# Redesigning an antibody against a Campylobacter plasmid stabilization protein

The target sequence is: MKIIQSPRFVKEINTILSFIAQDSKTRARTFKDELLMQSKDLANMPFRFRKSITSDNDNVRDFIFKGYVIPFLIQDDTITVLGIYKENEWKS

The starting antibody Fv is: VH: EVKLQESGPGLVAPSQSLSITCTVSGFSLTDYFVNWVRQPPGKGLEWLGMITFSGKTYYNSALKSRLSISKDNSKSQVFLKMNSLQTDDTARYYCARDKSFNLDEDDEYWGQGTSVTVSS VL: DIELTQSPASLAVSLGQRATISCRASKSLLSGSVNYLFWYQQKPGQPPKLLIYLASNRASGVPDRFWGSGSGTDFTLNIHPVEEEDAATYYCQHEWNELETFGAGTKLEIK

Predicted structure:
């Protein structure tokens, strides 16, 4: 099963990485590499992840990573990573 | 095309100060960290320090008291200053763009270096 | 301060054979699942070139005959098969809490 990163995801992750890197390049590198490593596991039983609240499509699931939500689309031989956004609730 | 070019004095007398300018093109200093590294003739690499996109600096602890790194984003220049030079500061001095944090770009780029000789 | 000890200081290897270069850190470079250890190649008259990042990942354009392994405090760079253009000095380098240190280097010669 192939994992594809959408242009939206690439733009959103680059913004997050630049933000983290202002504080620590070590944390930015760790964030990037751990995210990429764990995203390889999305192909393993991908329907075990929660259905995305943001979509009516049951094939869109949410991967949670360090307080970020990463929606992805499951298709026949392909997983498409759709975006990344922070779980922004000021009452956290 | 990403390019870094160091420009320095070549020859400096002991006890004087060194100033080297790294002029960059093909990228913005607001988007990348820049490292300074030196290499004495026939010897290994020594990391000197780094400047972040926001201008925060980090230094080799053994040299920290003699080093200052700064930059001018609008001129695309990074500056290295080193005080109280001795003959063992003779080396080739490099600036290097650190690896990108962007997902789709991950290259590291080095200048050719500039030779500095400390001799009376 | 983290020290890096490279061994050997130099080695001579016949074409087609395996070169193995060791780097030992005075403290663990593992944080979470990531090892903050890098390998560089430097040919005479050239600036260093990144070969391996985060212990085991090949940089862009680096051939498969180069690979890094190890974790924690003990790391290796392997070259197999060794080719003529591999004659160079190889450095390990760490990145930890915004500070960096290079190993002393290992000179590889082709017999």
């Amino acid at each position: 099963m192939k994992i594809i990163q959408s242009p939206r995801f690439v733009k959103e992750i680059n913004t997050i990485l630049s933000f983290i890197a202002q504080d620590s390049k070590t944390r930015a590198r760790t964030f990037k590499d751990e995210l990429l490593m764990q995203s390889k596991d999305l192909a393993n039983m991908p329907f075990r992840f929660r259905k995305s609240i943001t979509s009516d499509n049951d094939n869109v699931r949410d991967f949670i990573f360090k307080g970020y939500v990463i929606p992805f689309l499951i298709q026949d031989d392909t997983i498409t990573v759709l975006g990344i956004y922070k779980e922004n609730e000021w009452k956290s | 095309e990403v390019k870094l070019q160091e420009s320095g004095p070549g020859l400096v007398a002991p006890s004087q100060s060194l100033s080297i300018t790294c002029t960059v093109s093909g990228f913005s200093l607001t988007d990348y960290f820049v490292n300074w590294v030196r290499q004495p003739p026939g010897k290994g690499l020594e990391w000197l320090g780094m400047i972040t996109f926001s201008g925060k600096t980090y230094y080799n602890s053994a040299l920290k008291s003699r080093l200052s790194i700064s930059k001018d984003n609008s001129k695309s220049q990074v500056f290295l200053k080193m005080n109280s030079l001795q003959t063992d500061d003779t080396a080739r001095y490099y600036c290097a763009r650190d690896k990108s944090f962007n997902l789709d770009e991950d290259d590291e780029y080095w200048g050719q270096g500039t030779s500095v000789t400390v001799s009376s | 301060d983290i020290e890096l000890t490279q061994s050997p200081a130099s080695l001579a290897v016949s074409l087609g054979q395996r070169a193995t270069i060791s780097c030992r850190a005075s403290k663990s470079l593992l944080s979470g699942s990531v090892n903050y250890l890098f390998w560089y190649q430097q040919k005479p008259g050239q600036p260093p070139k990144l070969l391996i990042y985060l212990a085991s990942n090949r940089a862009s354009g680096v051939p498969d005959r180069f690979w890094g392994s190890g974790s924690g405090t003990d790391f290796t760079l392997n070259i197999h098969p060794v080719e003529e253009e591999d004659a160079a000095t190889y450095y390990c380098q760490h990145e930890w809490n915004e500070l960096e240190t290079f190993g002393a280097g290992t000179k590889l010669e082709i017999k």

The site on this plasmid stabilization protein is mostly helical. It includes hydrophobic residues such as V10, I13, L17 and L36, the basic K25, R29 and K32, and the acidic D33 and E34. Numbering is sequential along each chain. Antibody residues carry a VH or VL label, and unlabelled residues belong to the target.

Every structure and change in binding here comes from computer prediction, with nothing measured at the bench. Each trial mutates the best design so far, called the baseline, and is compared with it.

## Trial 1: VH D98N and VL Y36R

VH D98, in CDR-H3, forms salt bridges with K25 and R29. VL Y36, in CDR-L1, rests against T26 and hydrogen-bonds to its backbone and to T30.

Predicted affinity falls sharply, and the model cannot place the antibody reliably. Removing an acid and adding an arginine near a basic patch probably works against the local charge, though either mutation could be responsible.

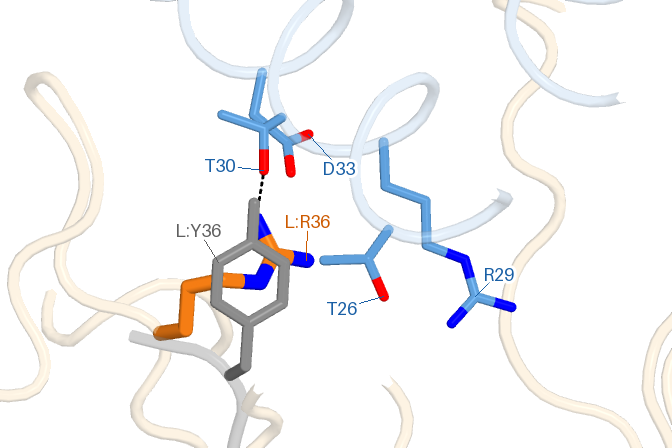
VL Y36R near target T26, R29, T30 and D33, with the old side chain gray, the new one orange and the target blue. Dashes in these pictures mark polar contacts in a single prediction; only those that persist from model to model count as bonds in the text.

## Trial 2: VH S54E

VH S54, in CDR-H2, only grazes Q22.

Predicted affinity holds steady, so the baseline stays. The glutamate also just brushes Q22, apparently finding no useful partner.

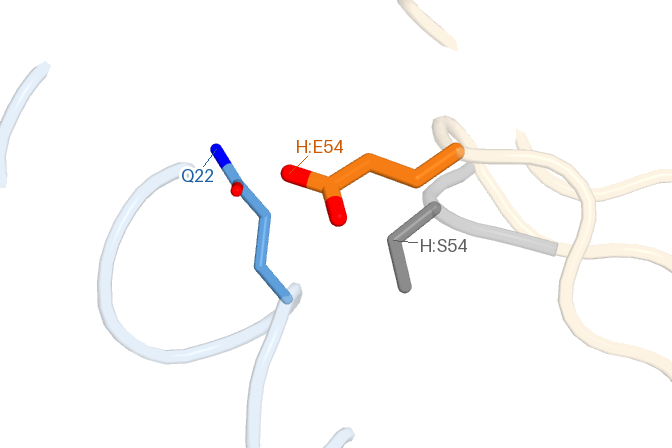
VH S54E beside target Q22.

## Trial 3: VL G32E and VL E98R

VL G32, in CDR-L1, makes slight contact with E34. VL E98, in CDR-L3, hydrogen-bonds to S24 and the backbone of K25 and T26.

This variant is predicted to bind far worse and has no dependable pose. Arginine cannot accept hydrogen bonds as glutamate does, and each new side chain may face a like charge.

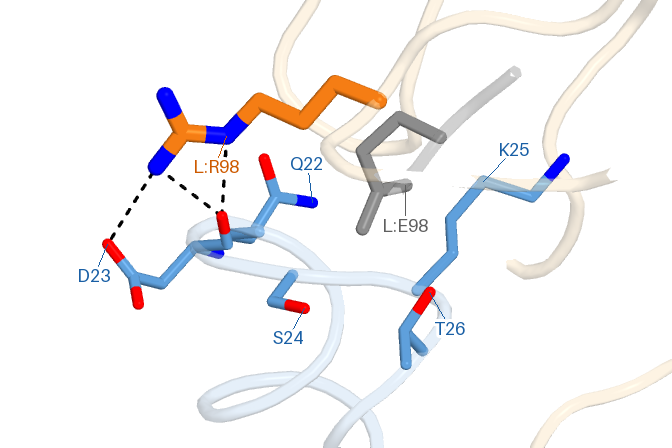
VL E98R with target residues Q22 through T26.

## Trial 4: VH D98T and VL S33P

These mutations replace VH D98, the partner of K25 and R29, and VL S33, which lies against M37 from CDR-L1.

Predicted affinity drops steeply, leaving the complex uncertain. Both variants lacking VH D98 fare badly, which suggests its charge matters, but neither isolates it. Proline could also distort the loop.

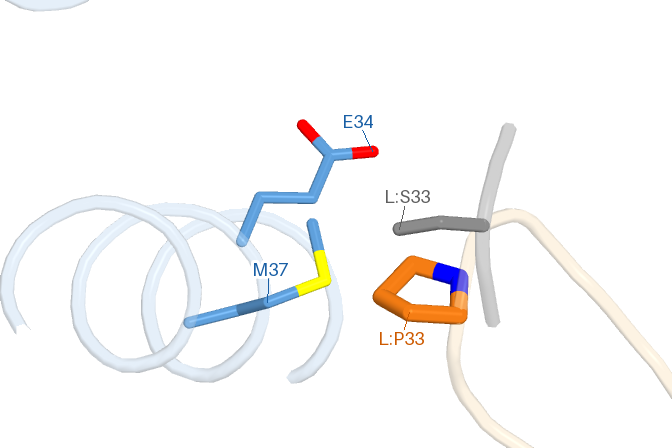
VL S33P near target E34 and M37.

## Trial 5: VH F101E and VH L103N

Both positions are in CDR-H3. VH F101 nestles among A21, K25, A28 and R29. VH L103 contacts F9, I13, K32 and L36, and its backbone hydrogen-bonds to N14.

The pair is predicted to bind much worse, with no trustworthy pose. Polar side chains probably cannot replace this hydrophobic packing, even with basic residues near the new glutamate.

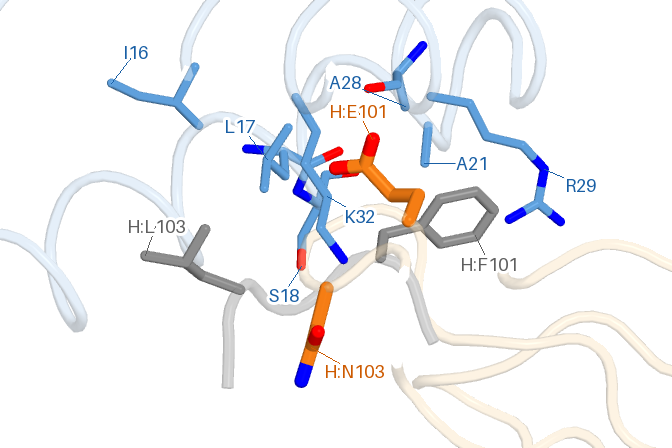
VH F101E and VH L103N, overlaid on the earlier design's pose, near target L17, A21, A28, R29 and K32.

## Trial 6: VH F53S and VH S100Y

VH F53, in CDR-H2, covers A21 and Q22. VH S100, in CDR-H3, lightly touches R29 and K32.

Predicted affinity falls, and the binding mode is unresolved. Serine may leave the helix uncovered, or tyrosine may crowd CDR-H3. The starting design remains the baseline.

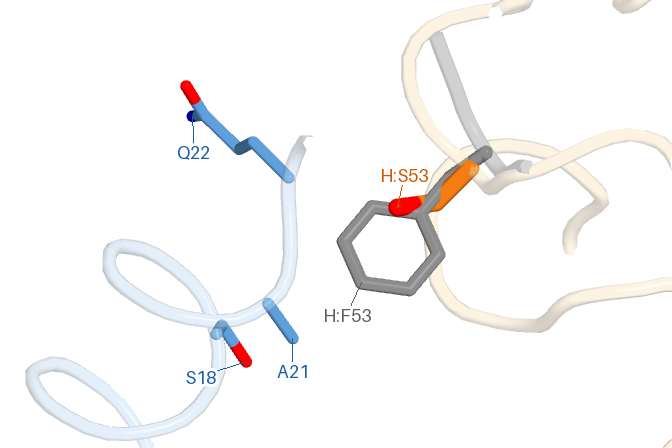
VH F53S near target S18, A21 and Q22.

## Trial 7: VL S31D and VL E95Q

VL S31, in CDR-L1, has no consistent target contact. VL E95, in CDR-L3, forms salt bridges with K25 and R29.

Predicted affinity rises, and both mutations join the baseline. VL Q95 hydrogen-bonds to the same basic residues, while VL D31 only skims T30 and E34. VH K99 also loses its close approach to the like-charged R29. With VH D98 and VL E100 already supplying negative charge, a neutral partner may suit this spot, although the two mutations cannot be credited separately.

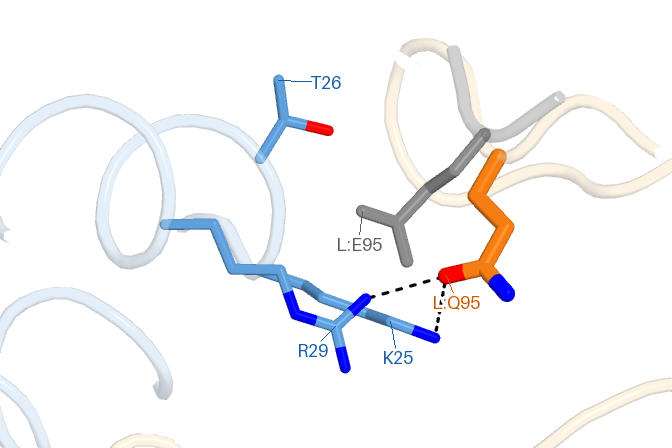
VL E95Q with target K25, T26 and R29.

## Trial 8: VH F53Y and VH S100V

In the new baseline, VH F53 lies against S18 and A21, and VH S100 grazes K32.

The variant is predicted to bind worse and is set aside. VH Y53 contacts A21 and Q22, while VH V100 has no steady partner. These small shifts do not clearly explain the loss.

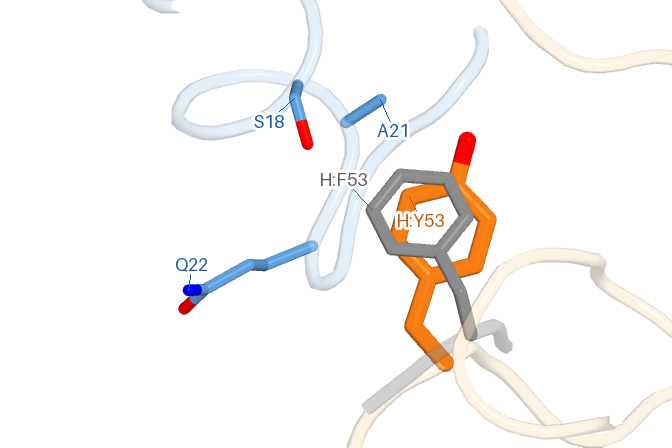
VH F53Y beside target S18, A21 and Q22.

## Trial 9: VL S33E and VL E100Y

VL S33 sits at the fringe of E34 and M37. VL E100, in CDR-L3, forms a salt bridge with K25.

A large fall in predicted affinity follows, and no reliable pose emerges. Tyrosine cannot keep the salt bridge, and the new glutamate may be repelled by D33 and E34.

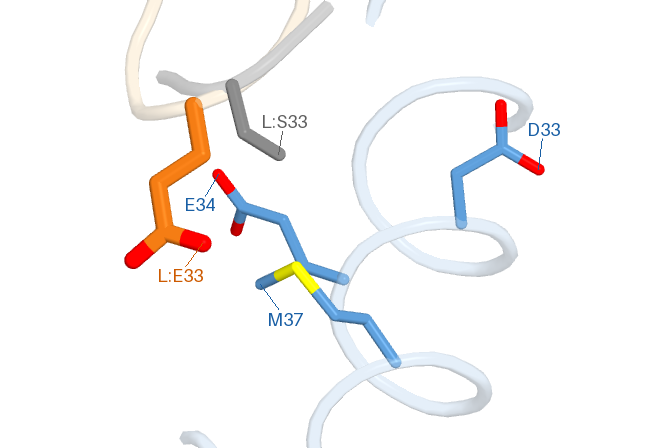
VL S33E near target D33, E34 and M37.

## Trial 10: VH S54K and VH K99L

VH S54 is in marginal contact with Q22, as is VH K99, in CDR-H3, with R29.

This design is predicted to bind better and becomes the baseline. VH K54 hydrogen-bonds to Q22, which neither serine nor glutamate does. VH L99 leans on R29, and both it and VH S100 gain backbone hydrogen bonds to that arginine, while VL Q95 loses its own bond there. Removing a positive charge may let CDR-H3 settle against R29, but either mutation could supply the gain.

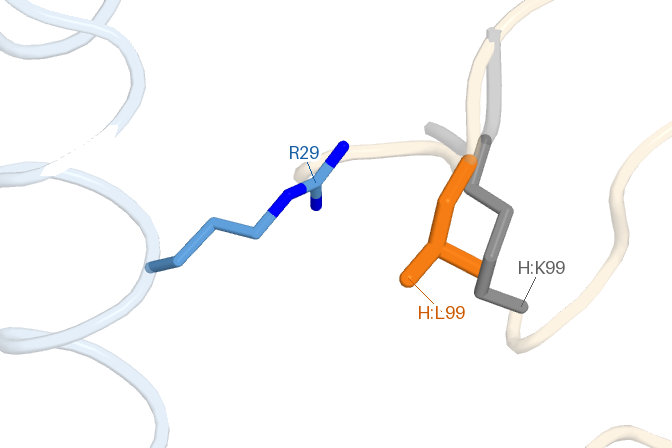
VH K99L against target R29.

## Trial 11: VL S33R

VL S33 now hydrogen-bonds to E34 through both side chain and backbone.

Predicted affinity barely moves, and the serine stays. The arginine forms a salt bridge with D33 and touches M37, but the E34 bonds disappear, as does the contact between VL L54 and D33. The gains and losses seem to cancel.

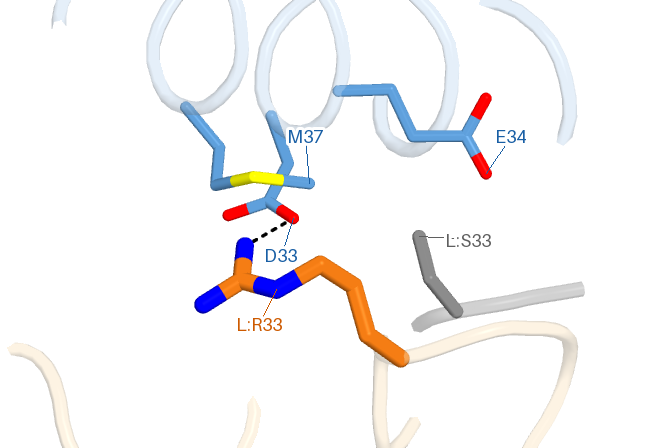
VL S33R with target D33, E34 and M37.

## Trial 12: VH D106Y

VH D106, in CDR-H3, forms a salt bridge with K32.

The mutant is predicted to bind worse, so the aspartate is kept. Tyrosine only brushes K32 and L36, probably too little to repay the lost charge pair.

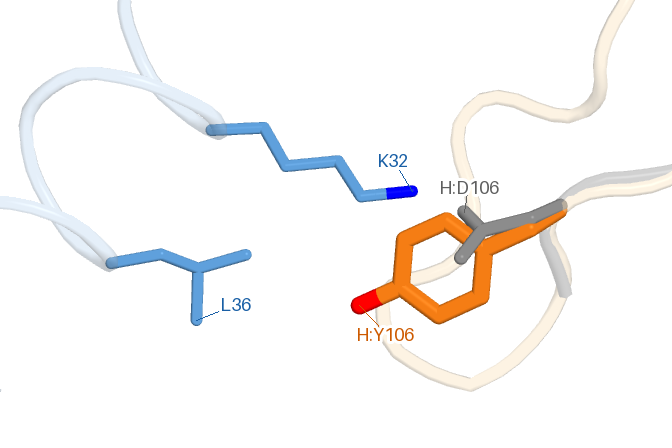
VH D106Y near target K32 and L36.

## Trial 13: VH L103I

VH L103 currently sits against F9, V10, I13 and L36, with its backbone bonded to N14.

Predicted affinity rises, and the mutation is carried forward. Isoleucine trades contact with F9 for L17 and keeps the rest. Its branch lies closer to the backbone, which may fit this hydrophobic patch better.

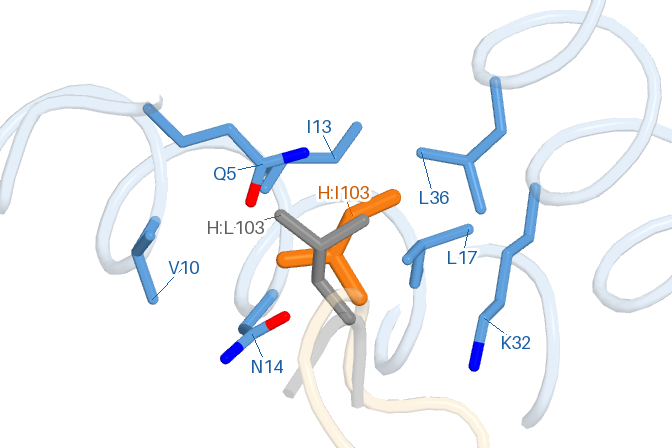
VH L103I among target V10, I13, N14, L17 and L36.

## Trial 14: VH F33Y and VH F53I

VH F33, in CDR-H1, contacts A21 and K25, while VH F53 spans S18, A21 and Q22.

The pair is predicted to bind about as well as the baseline, which is retained. VH Y33 adds hydrogen bonds to the backbone of A21 and K25, but VH I53 reaches only A21. VH K54 swaps its Q22 bond for a salt bridge with D23. New polar contacts may offset the reduced packing.

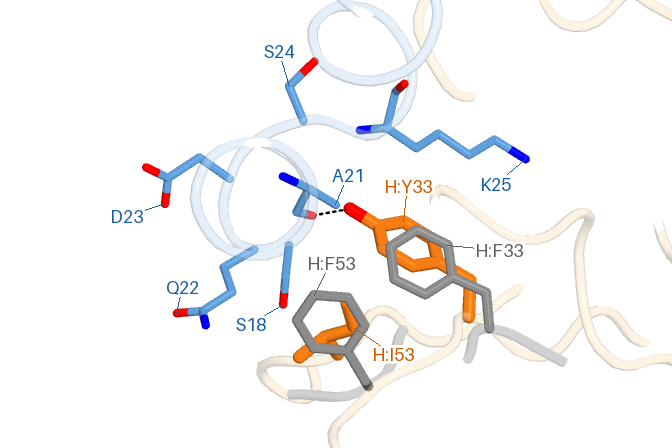
VH F33Y and VH F53I near target S18, A21, Q22 and K25.

## Trial 15: VH F53I

Here only VH F53 changes, at its contact with S18, A21 and Q22.

Predicted affinity falls. Isoleucine touches just Q22, and VH K54 again turns to D23, so the phenyl ring probably covers this helix better. The comparison with trial 14 suggests that VH F33Y compensates for this loss, although it is never tested with VH F53 intact.

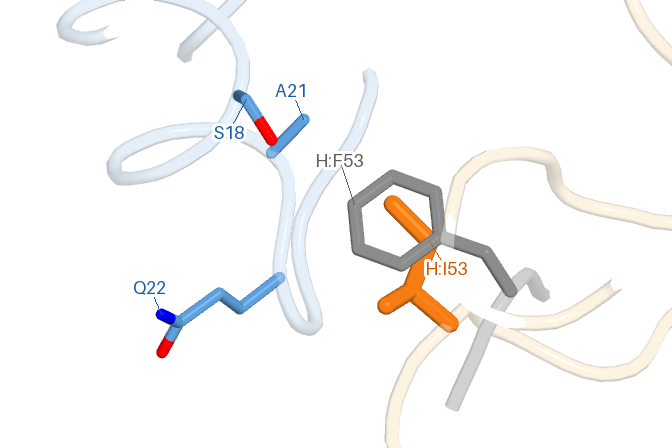
VH F53I beside target S18, A21 and Q22.

## The final design

The best design comes from trial 13 and carries VH S54K, VH K99L, VH L103I, VL S31D and VL E95Q. It is predicted to bind far better than the start, with a confidently modelled interface.

Its sequence is: VH: EVKLQESGPGLVAPSQSLSITCTVSGFSLTDYFVNWVRQPPGKGLEWLGMITFKGKTYYNSALKSRLSISKDNSKSQVFLKMNSLQTDDTARYYCARDLSFNIDEDDEYWGQGTSVTVSS VL: DIELTQSPASLAVSLGQRATISCRASKSLLDGSVNYLFWYQQKPGQPPKLLIYLASNRASGVPDRFWGSGSGTDFTLNIHPVEEEDAATYYCQHQWNELETFGAGTKLEIK

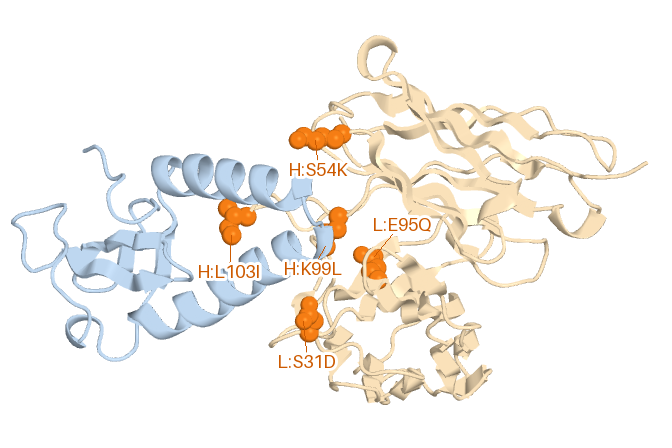
The final complex, with the target pale blue, the antibody pale orange and the mutated side chains as orange spheres.

## What this target wants

The predictions favor hydrophobic side chains along the helices: isoleucine at VH 103 against V10, I13, L17 and L36, and phenylalanine at VH 53 and VH 101 around A21.

They also favor acids at VH 98 and VL 100 for the K25 and R29 patch, and at VH 106 for K32. The better-ranked designs add neutral VL Q95 and VH L99 beside that patch, and VH K54 reaching Q22. VL Y36 and VL E98 supply hydrogen bonds around T26. Much of this evidence comes from paired mutations, so it is firmest for VH 53, VH 103 and VH 106, which are also changed alone.

The changes to avoid, on these predictions, are making the CDR-H3 hydrophobic anchors polar, shrinking VH F53, removing the remaining salt bridges and adding positive charge near K25 and R29. An extra salt bridge is not enough by itself when it displaces existing contacts.